# A nanobody against an Sce7726 family protein

The target was an Sce7726 family protein from Curtobacterium. Its binding site combined a helix face, a neighbouring strand and loops near both ends of the chain.

Target sequence: MAACCPDASEDAHSRDRDRVRMTAIAPSMAASERSAGTTDADLRAALLSQLARARRQQYIVEEMGIAGEARVDVALIGDHLHGFEIKSERDSLRRLPTQVEVYSRVFDYVTLVVDTRHLDGARRIIPDWWGVTEARTTRSGMRLVRRSQARRNRTLDPWYLTSLLWRDEALEVLALLGSDRGMRSKNGTQLRRALVEQASTNALRDAVRSRLQLRRDWRPAAQ

Starting nanobody: QWQLVESGGGLVQAGGSLRLSCTASGFTNPPPLMGWYRQTAGNEREWVAFISSKGLPIYADSVKGRFTISRDNAKNTVYLQMNSLKPEDTAVYYCAALQRRLVGGPSILIVYWGQGTPVTVSS

Predicted structure:
Amino acid sequence: MAACCPDASEDAHSRDRDRVRMTAIAPSMAASERSAGTTDADLRAALLSQLARARRQQYIVEEMGIAGEARVDVALIGDHLHGFEIKSERDSLRRLPTQVEVYSRVFDYVTLVVDTRHLDGARRIIPDWWGVTEARTTRSGMRLVRRSQARRNRTLDPWYLTSLLWRDEALEVLALLGSDRGMRSKNGTQLRRALVEQASTNALRDAVRSRLQLRRDWRPAAQ
Amino acid sequence: QWQLVESGGGLVQAGGSLRLSCTASGFTNPPPLMGWYRQTAGNEREWVAFISSKGLPIYADSVKGRFTISRDNAKNTVYLQMNSLKPEDTAVYYCAALQRRLVGGPSILIVYWGQGTPVTVSS
Repeated sequence: MAACCPDASEDAHSRDRDRVRMTAIAPSMAASERSAGTTDADLRAALLSQLARARRQQYIVEEMGIAGEARVDVALIGDHLHGFEIKSERDSLRRLPTQVEVYSRVFDYVTLVVDTRHLDGARRIIPDWWGVTEARTTRSGMRLVRRSQARRNRTLDPWYLTSLLWRDEALEVLALLGSDRGMRSKNGTQLRRALVEQASTNALRDAVRSRLQLRRDWRPAAQ
Repeated sequence: QWQLVESGGGLVQAGGSLRLSCTASGFTNPPPLMGWYRQTAGNEREWVAFISSKGLPIYADSVKGRFTISRDNAKNTVYLQMNSLKPEDTAVYYCAALQRRLVGGPSILIVYWGQGTPVTVSS
């Protein structure tokens, strides 16, 4: 069974302990606009930079799919699941209502990172508990200004939470719950149903967070 | 194989300047962020500055206005110009590259580190 194992020399992966800590830093505020408005790439770089400065060990994941219904721009996986959606100057807010419905079922916190030009329009669409960070371009670079802090989500949906697990992860969680008997032959829907039946929403959220943090190698075929 | 090679550290008097450089090679795609952290003995590494692949700079408050980060895409090199140095800037400075680890699903950011270059600011 040698096919599974990345080589032990993968200590290149031992640098996982060197995950970047988050620290909050905002550049000078001058509200001066200099270049063409915000682009998705610039906003994403500023957001990733802010998240990577943190002191806590966290995974930063881009483009995480949720239930096949939406894909969040950035997810921060630490003590909590925190989703970040980016709306640059040229983005439409057309998809935001659907994103609100889907993201609000799986994340403990959601923050919208939004160009100044979309701030008011986006606030009319998102729920009060979502955080809002305004993005501006200045001569000295991109500036992120927190306008409101995200609050804890009270609407987690256990069915949507299970959609974040790969099949083998779902089996492992069932095993930890003592409920994996007879489950190896079940399809993904059956495994997810079993998870919802056997665990509280908080237990599912904790299990999902833990499994996502353990995804050291997300490409089985590379083995 | 990837490599981050730093240079430019040394001893300088307070008020002086140094320029650090970090050349990256071996990455399949340009890292979305490169930059610098620093570490004093007995403490965790502290972030100093990042610059995006498009040249967007971001600084820690403690160095803003004194340090300038830039990059030369043709040489795949990132520079940190450190002016008005203070004794509290004394540290080992590490180049860091935040690169995407590409998988069949979501992309994960991984930090790659250089070996570190010591900077000492006297008096």

Every structure, gain, loss and neutral effect described here was computed, not measured. Numbering runs sequentially along each chain and follows no antibody scheme.

Initially, the binder's CDR1 and CDR2 loops and framework met the helix around target Ser49, while CDR3 paired with the backbone of target Ile60 and Glu62. Each design was made from the best so far, the working design, and compared with it.

## CDR3 and the target's loops

Design 1 combined p.Val103Asp + p.Pro106Phe. Binder Val103 had rested on target Arg219, and Pro106 on target Val61 and Met64. For this variant, the predicted strength of binding shrank. No reliable pose emerged, and neither edit could be blamed alone.

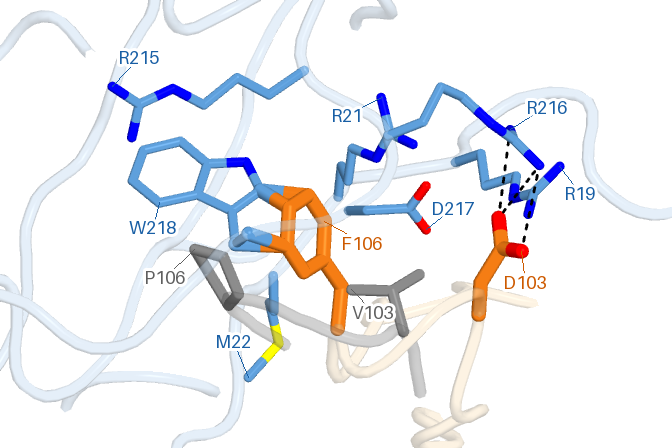
The p.Val103Asp + p.Pro106Phe edits, with old side chains gray, new ones orange and target residues, including Arg216 and Trp218, blue. Dashes in these pictures mark polar contacts in a single prediction; the discussion ignores those that don't recur across predictions.

Design 2 made p.Val111Ala, where valine had lacked a lasting target contact. Computed affinity turned out much higher, and the edit was kept. In a shifted pose, binder Ala111 formed a backbone hydrogen bond with target Ala8, and binder Pro106 left target Met64 for Arg219 and Pro220. Binder Tyr37 lost its hydrogen bond to target Ala52. The smaller side chain probably let the backbones approach.

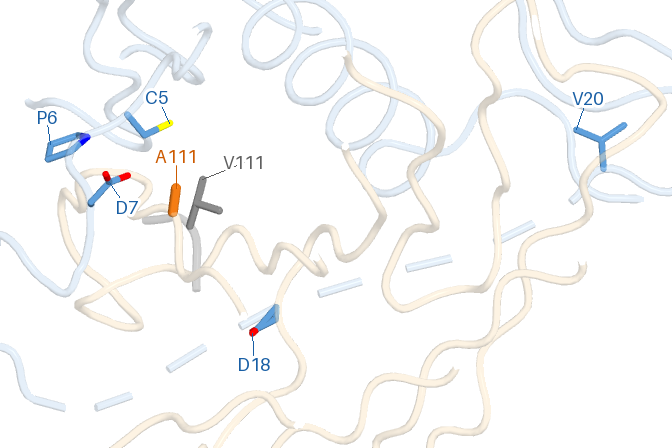
The p.Val111Ala edit with target Cys5, Pro6 and Asp7.

## The prolines of CDR1 and CDR3

Design 3 combined p.Pro30Tyr + p.Pro106His. Binder Pro30 had no regular partner, whereas Pro106 had lain against target Trp218, Arg219 and Pro220. Modelled binding came out far weaker than for the working design. The pose was uncertain, so contacts could not explain the loss.

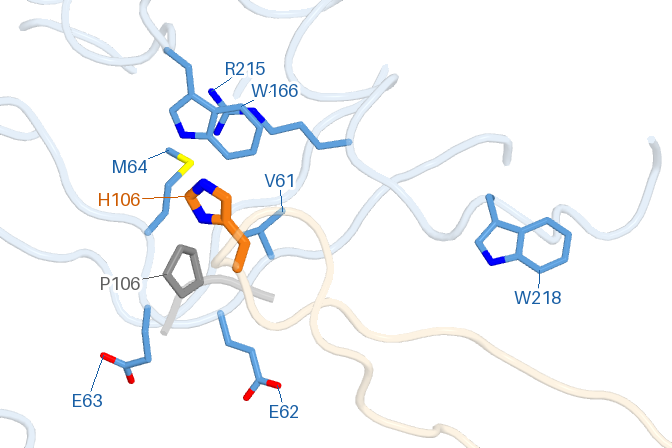
The p.Pro106His edit with target Val61, Met64 and Trp218.

Design 4 made p.Pro32Phe, replacing a proline without consistent target contact. The predicted call was worse. Binder Phe32 met target Ala45 and Leu48, but in a different pose, suggesting that the new packing came at the expense of a better arrangement.

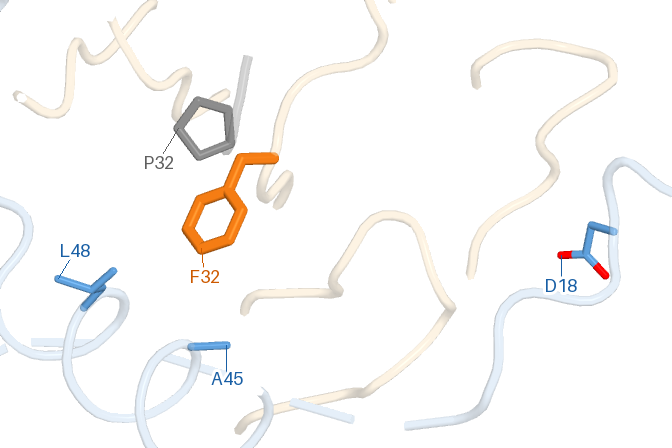
The p.Pro32Phe edit with target Asp18, Ala45 and Leu48.

Design 5 made p.Pro30Ile, again at a proline with no settled partner. This edit left expected binding about level with the working design, and it was not kept. The pose shifted, yet isoleucine found no partner either, so this position probably contributed little.

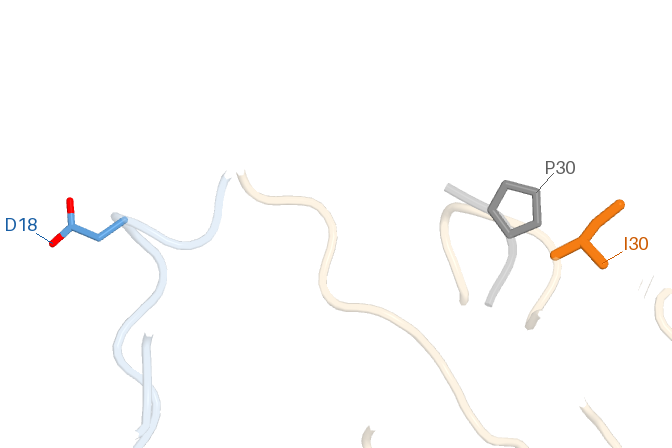
The p.Pro30Ile edit with target Asp18.

Design 6 made p.Pro31Lys, where proline had likewise made no persistent contact. The predicted effect was a far looser hold on the target. No dependable pose was found; this proline may have supported the shape of CDR1.

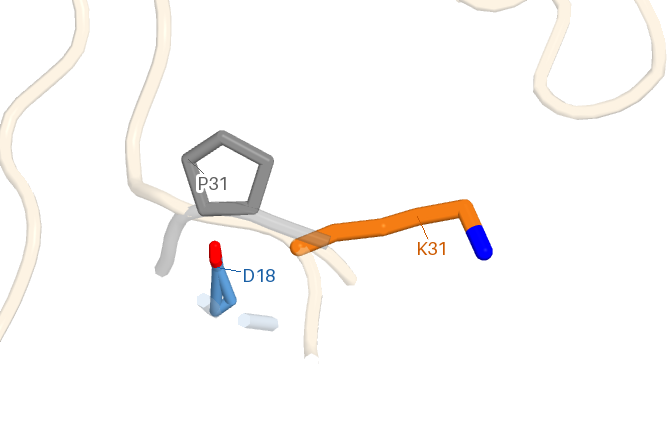
The p.Pro31Lys variant laid onto the earlier pose, with target Asp18.

## The paired strand and the loops around it

Design 7 made p.Ile108Asp, replacing a side chain that had covered target Tyr59 and Val61. For this variant, computed binding strength fell sharply. No convincing pose remained, plausibly because burying a charge against a hydrophobic patch is costly.

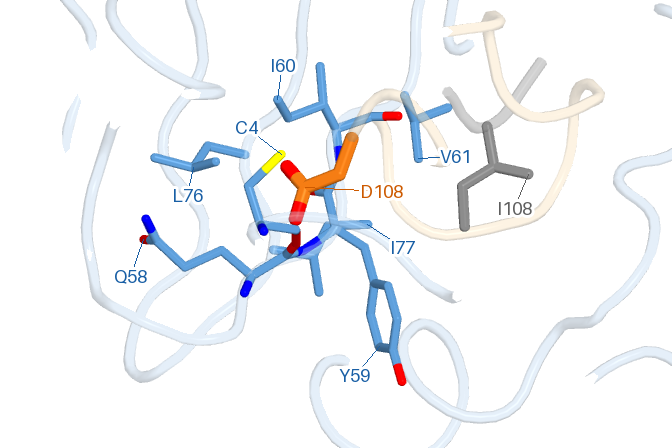
The p.Ile108Asp variant laid onto the earlier pose, with target Tyr59 and Val61.

Design 8 made p.Ser107Met, where serine had shared a backbone hydrogen bond with target Glu62. Predicted affinity turned out much lower. Methionine kept that bond and also leaned on the glutamate, but the binder sat differently. Its bulk may have been hard to accommodate beside the strand.

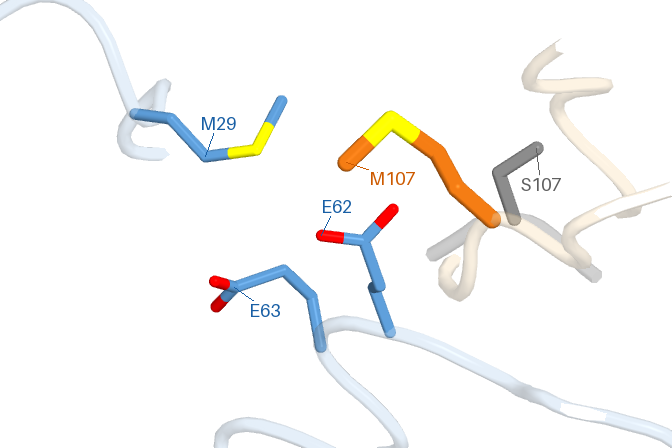
The p.Ser107Met edit with target Glu62 and Glu63, the old binder laid onto the new pose.

Design 9 made p.Pro32Asn in CDR1, where proline had not steadily touched the target. Modelled binding came out far weaker than for the working design. Asparagine gained no lasting contact, and the pose changed. Since both aromatic and polar replacements lost ground, proline's backbone restraint probably mattered.

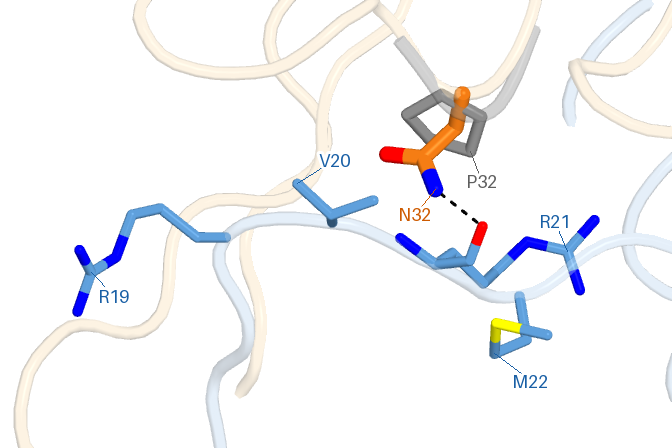
The p.Pro32Asn edit with target Arg19 to Met22, the old binder laid onto the new pose.

## CDR3 between the target's chain ends

Design 10 made p.Pro106Lys, replacing the proline beside target Trp218, Arg219 and Pro220. The predicted call was far worse. As with both earlier replacements here, the binder could not be placed reliably. This edit stood alone, suggesting that CDR3 depended on proline's compact, rigid ring.

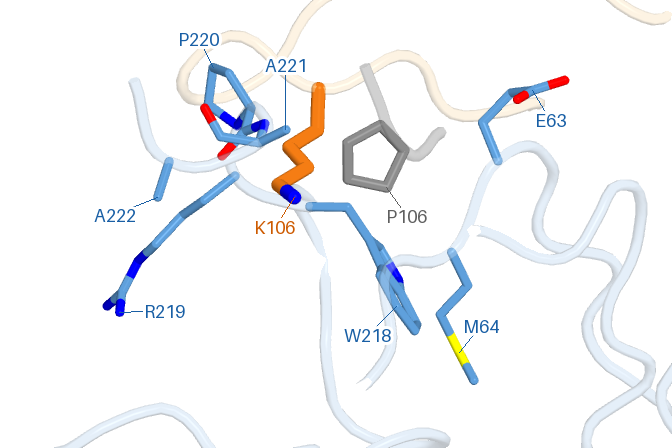
The p.Pro106Lys variant laid onto the earlier pose, with target Trp218, Arg219 and Pro220.

Design 11 combined p.Arg101Tyr + p.Ile110Val. Binder Arg101 had touched target Asp16, hydrogen-bonded to the backbone of target Arg216 and formed a salt bridge with target Asp217. Binder Ile110 had touched target Ala8. The pair sent expected binding far below the working design. In a different pose, binder Tyr101 lacked a stable partner and Val110 only grazed target Ala2 and Ala3. Losing arginine's polar contacts was a plausible cause, though not tested alone.

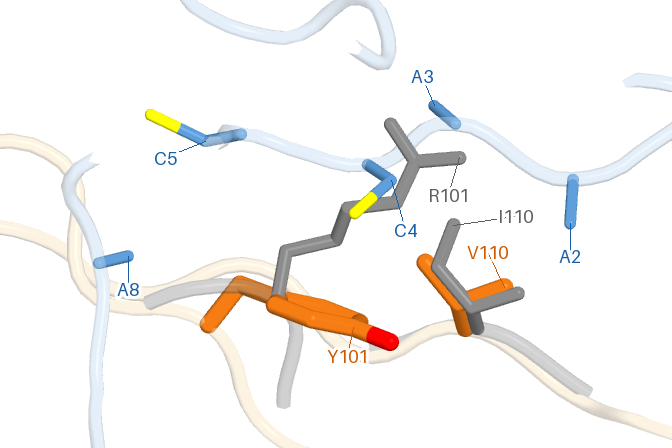
The p.Arg101Tyr + p.Ile110Val edits with target Ala2, Ala3 and Ala8, the old binder laid onto the new pose.

Design 12 made p.Tyr112Trp, where tyrosine had rested on target Ala8. The computed effect was a looser hold. The pose shifted and tryptophan kept no regular contact, perhaps because its larger ring fitted poorly.

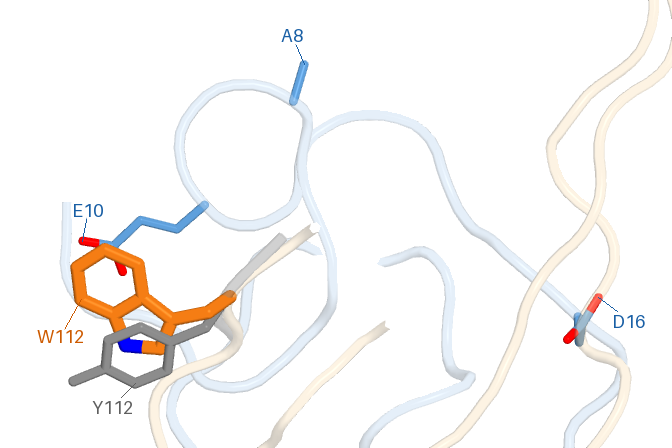
The p.Tyr112Trp edit with target Ala8, Glu10 and Asp16.

## The helix face and CDR3

Design 13 made p.Ile58Phe in CDR2, where isoleucine had only brushed target Ala45, Ser49 and Arg53. For this variant, predicted binding strength grew, and the edit was kept. Binder Phe58 lay against target Ala45, Ala46 and Ser49, its broad ring probably filling space over these small residues. As the pose shifted, binder Tyr37 regained its bond to target Ala52, and binder Leu56 reached target Gly141 and Met142.

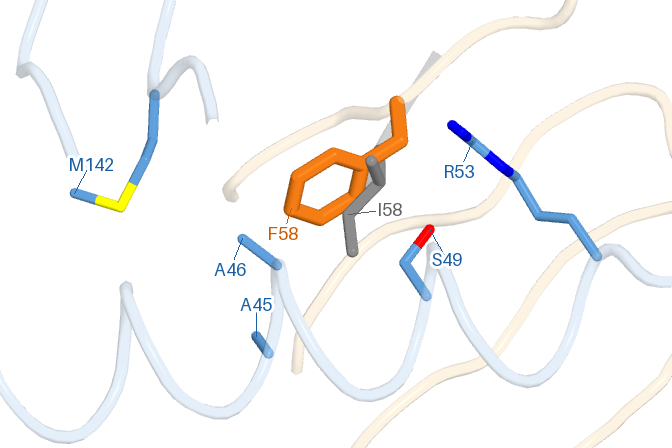
The p.Ile58Phe edit with target Ala45, Ala46 and Ser49.

Design 14 combined p.Leu33Phe + p.Val103Phe. Binder Leu33 had contacted target Leu48 and Ser49, while binder Val103 by then had no steady partner. Modelled affinity turned out lower. Binder Phe33 added target Ala45, binder Phe103 reached target Asp217 and Trp218, and binder Lys54 formed a salt bridge with target Asp42. Although binder Leu56 lost target Met142, the contacts did not readily explain the decline.

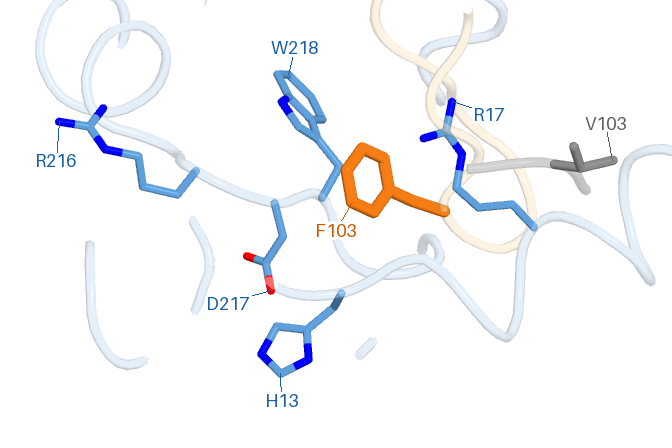
The p.Val103Phe edit with target Asp217 and Trp218, the old binder laid onto the new pose.

Design 15 made p.Lys54Ser, where lysine had only skimmed target Asp42. Predicted binding came out about equal to the working design, which stayed in place. Serine hydrogen-bonded to that aspartate, but binder Leu56 lost target Met142, and the effects may have cancelled.

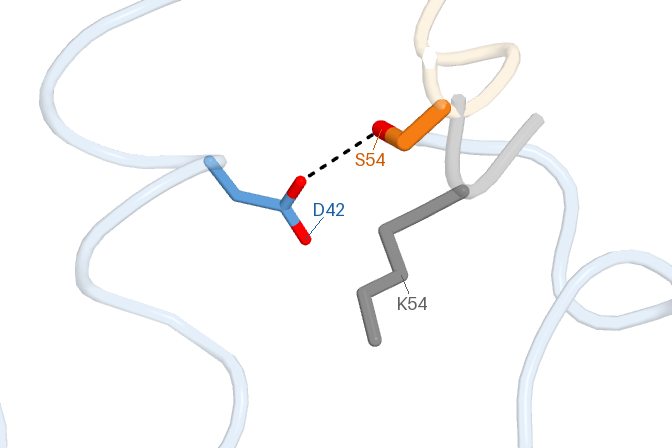
The p.Lys54Ser edit with target Asp42.

Design 16 made p.Phe58Tyr, adding a hydroxyl to the ring over target Ala45, Ala46 and Ser49. The computed call was worse. Tyrosine hydrogen-bonded to the backbone of target Ala46 but left Ala45, and binder Leu56 lost target Gly141 and Met142. Despite new contacts elsewhere, accommodating the hydroxyl probably cost more packing than it repaid.

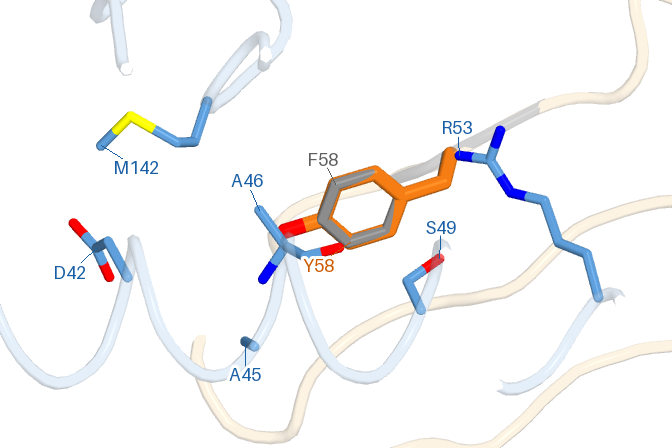
The p.Phe58Tyr edit with target Ala45, Ala46 and Ser49, the old binder laid onto the new pose.

Design 17 combined p.Leu102Tyr + p.Ile110Leu. Binder Leu102 had grazed target Trp218 and Pro220, while binder Ile110 by then lacked a regular contact. The pair raised expected binding above the working design, and both edits were kept. Binder Tyr102 had no stable partner, but Leu110 met target Pro220. In the shifted pose, binder Arg101 hydrogen-bonded to the backbone of target Asp217, binder Val103 met target Asp217 and Trp218, and binder Tyr37 lost its bond again. CDR3 may have seated better, though neither edit could be credited alone.

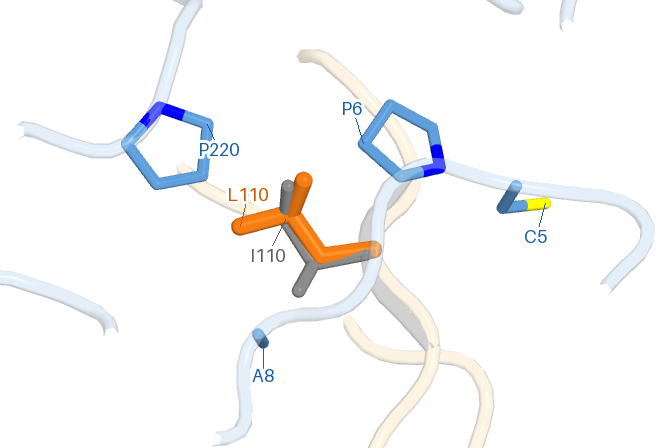
The p.Ile110Leu edit with target Cys5, Pro6 and Pro220, the old binder laid onto the new pose.

## The whole interface

The best design carried p.Ile58Phe + p.Leu102Tyr + p.Ile110Leu + p.Val111Ala. It ranked far above the start in predicted binding, with a confidently modelled interface.

Its sequence: QWQLVESGGGLVQAGGSLRLSCTASGFTNPPPLMGWYRQTAGNEREWVAFISSKGLPFYADSVKGRFTISRDNAKNTVYLQMNSLKPEDTAVYYCAALQRRYVGGPSILLAYWGQGTPVTVSS

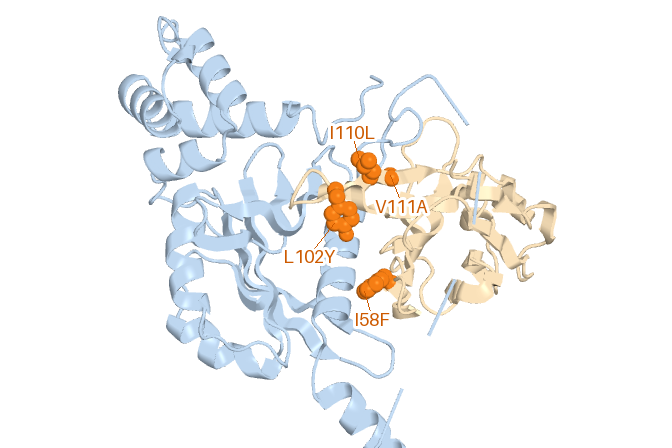
The final complex, with the target pale blue, the binder pale orange and side chains differing from the start as orange spheres.

On the target helix, the predictions favored hydrophobic cover from binder Leu33, Trp47, Phe50 and Leu56, with phenylalanine preferred at 58. Along the strand, they favored small Ser107 and hydrophobic Ile108 and Leu109 on the binder, with backbone pairing to target Ile60 and Glu62, and binder Arg100 forming a salt bridge to the latter. Among the target's loops, the favored design placed binder Arg101 by target Asp217, binder Leu110 on target Pro220, and a small binder Ala111, whose backbone finally bonded to target Pro6.

The predictions disfavored replacing binder Pro31, Pro32 or Pro106, putting a negative charge at 108, adding bulk at 107, 111 or 112, and adding a hydroxyl to Phe58. Extra contacts alone did not ensure stronger predicted binding.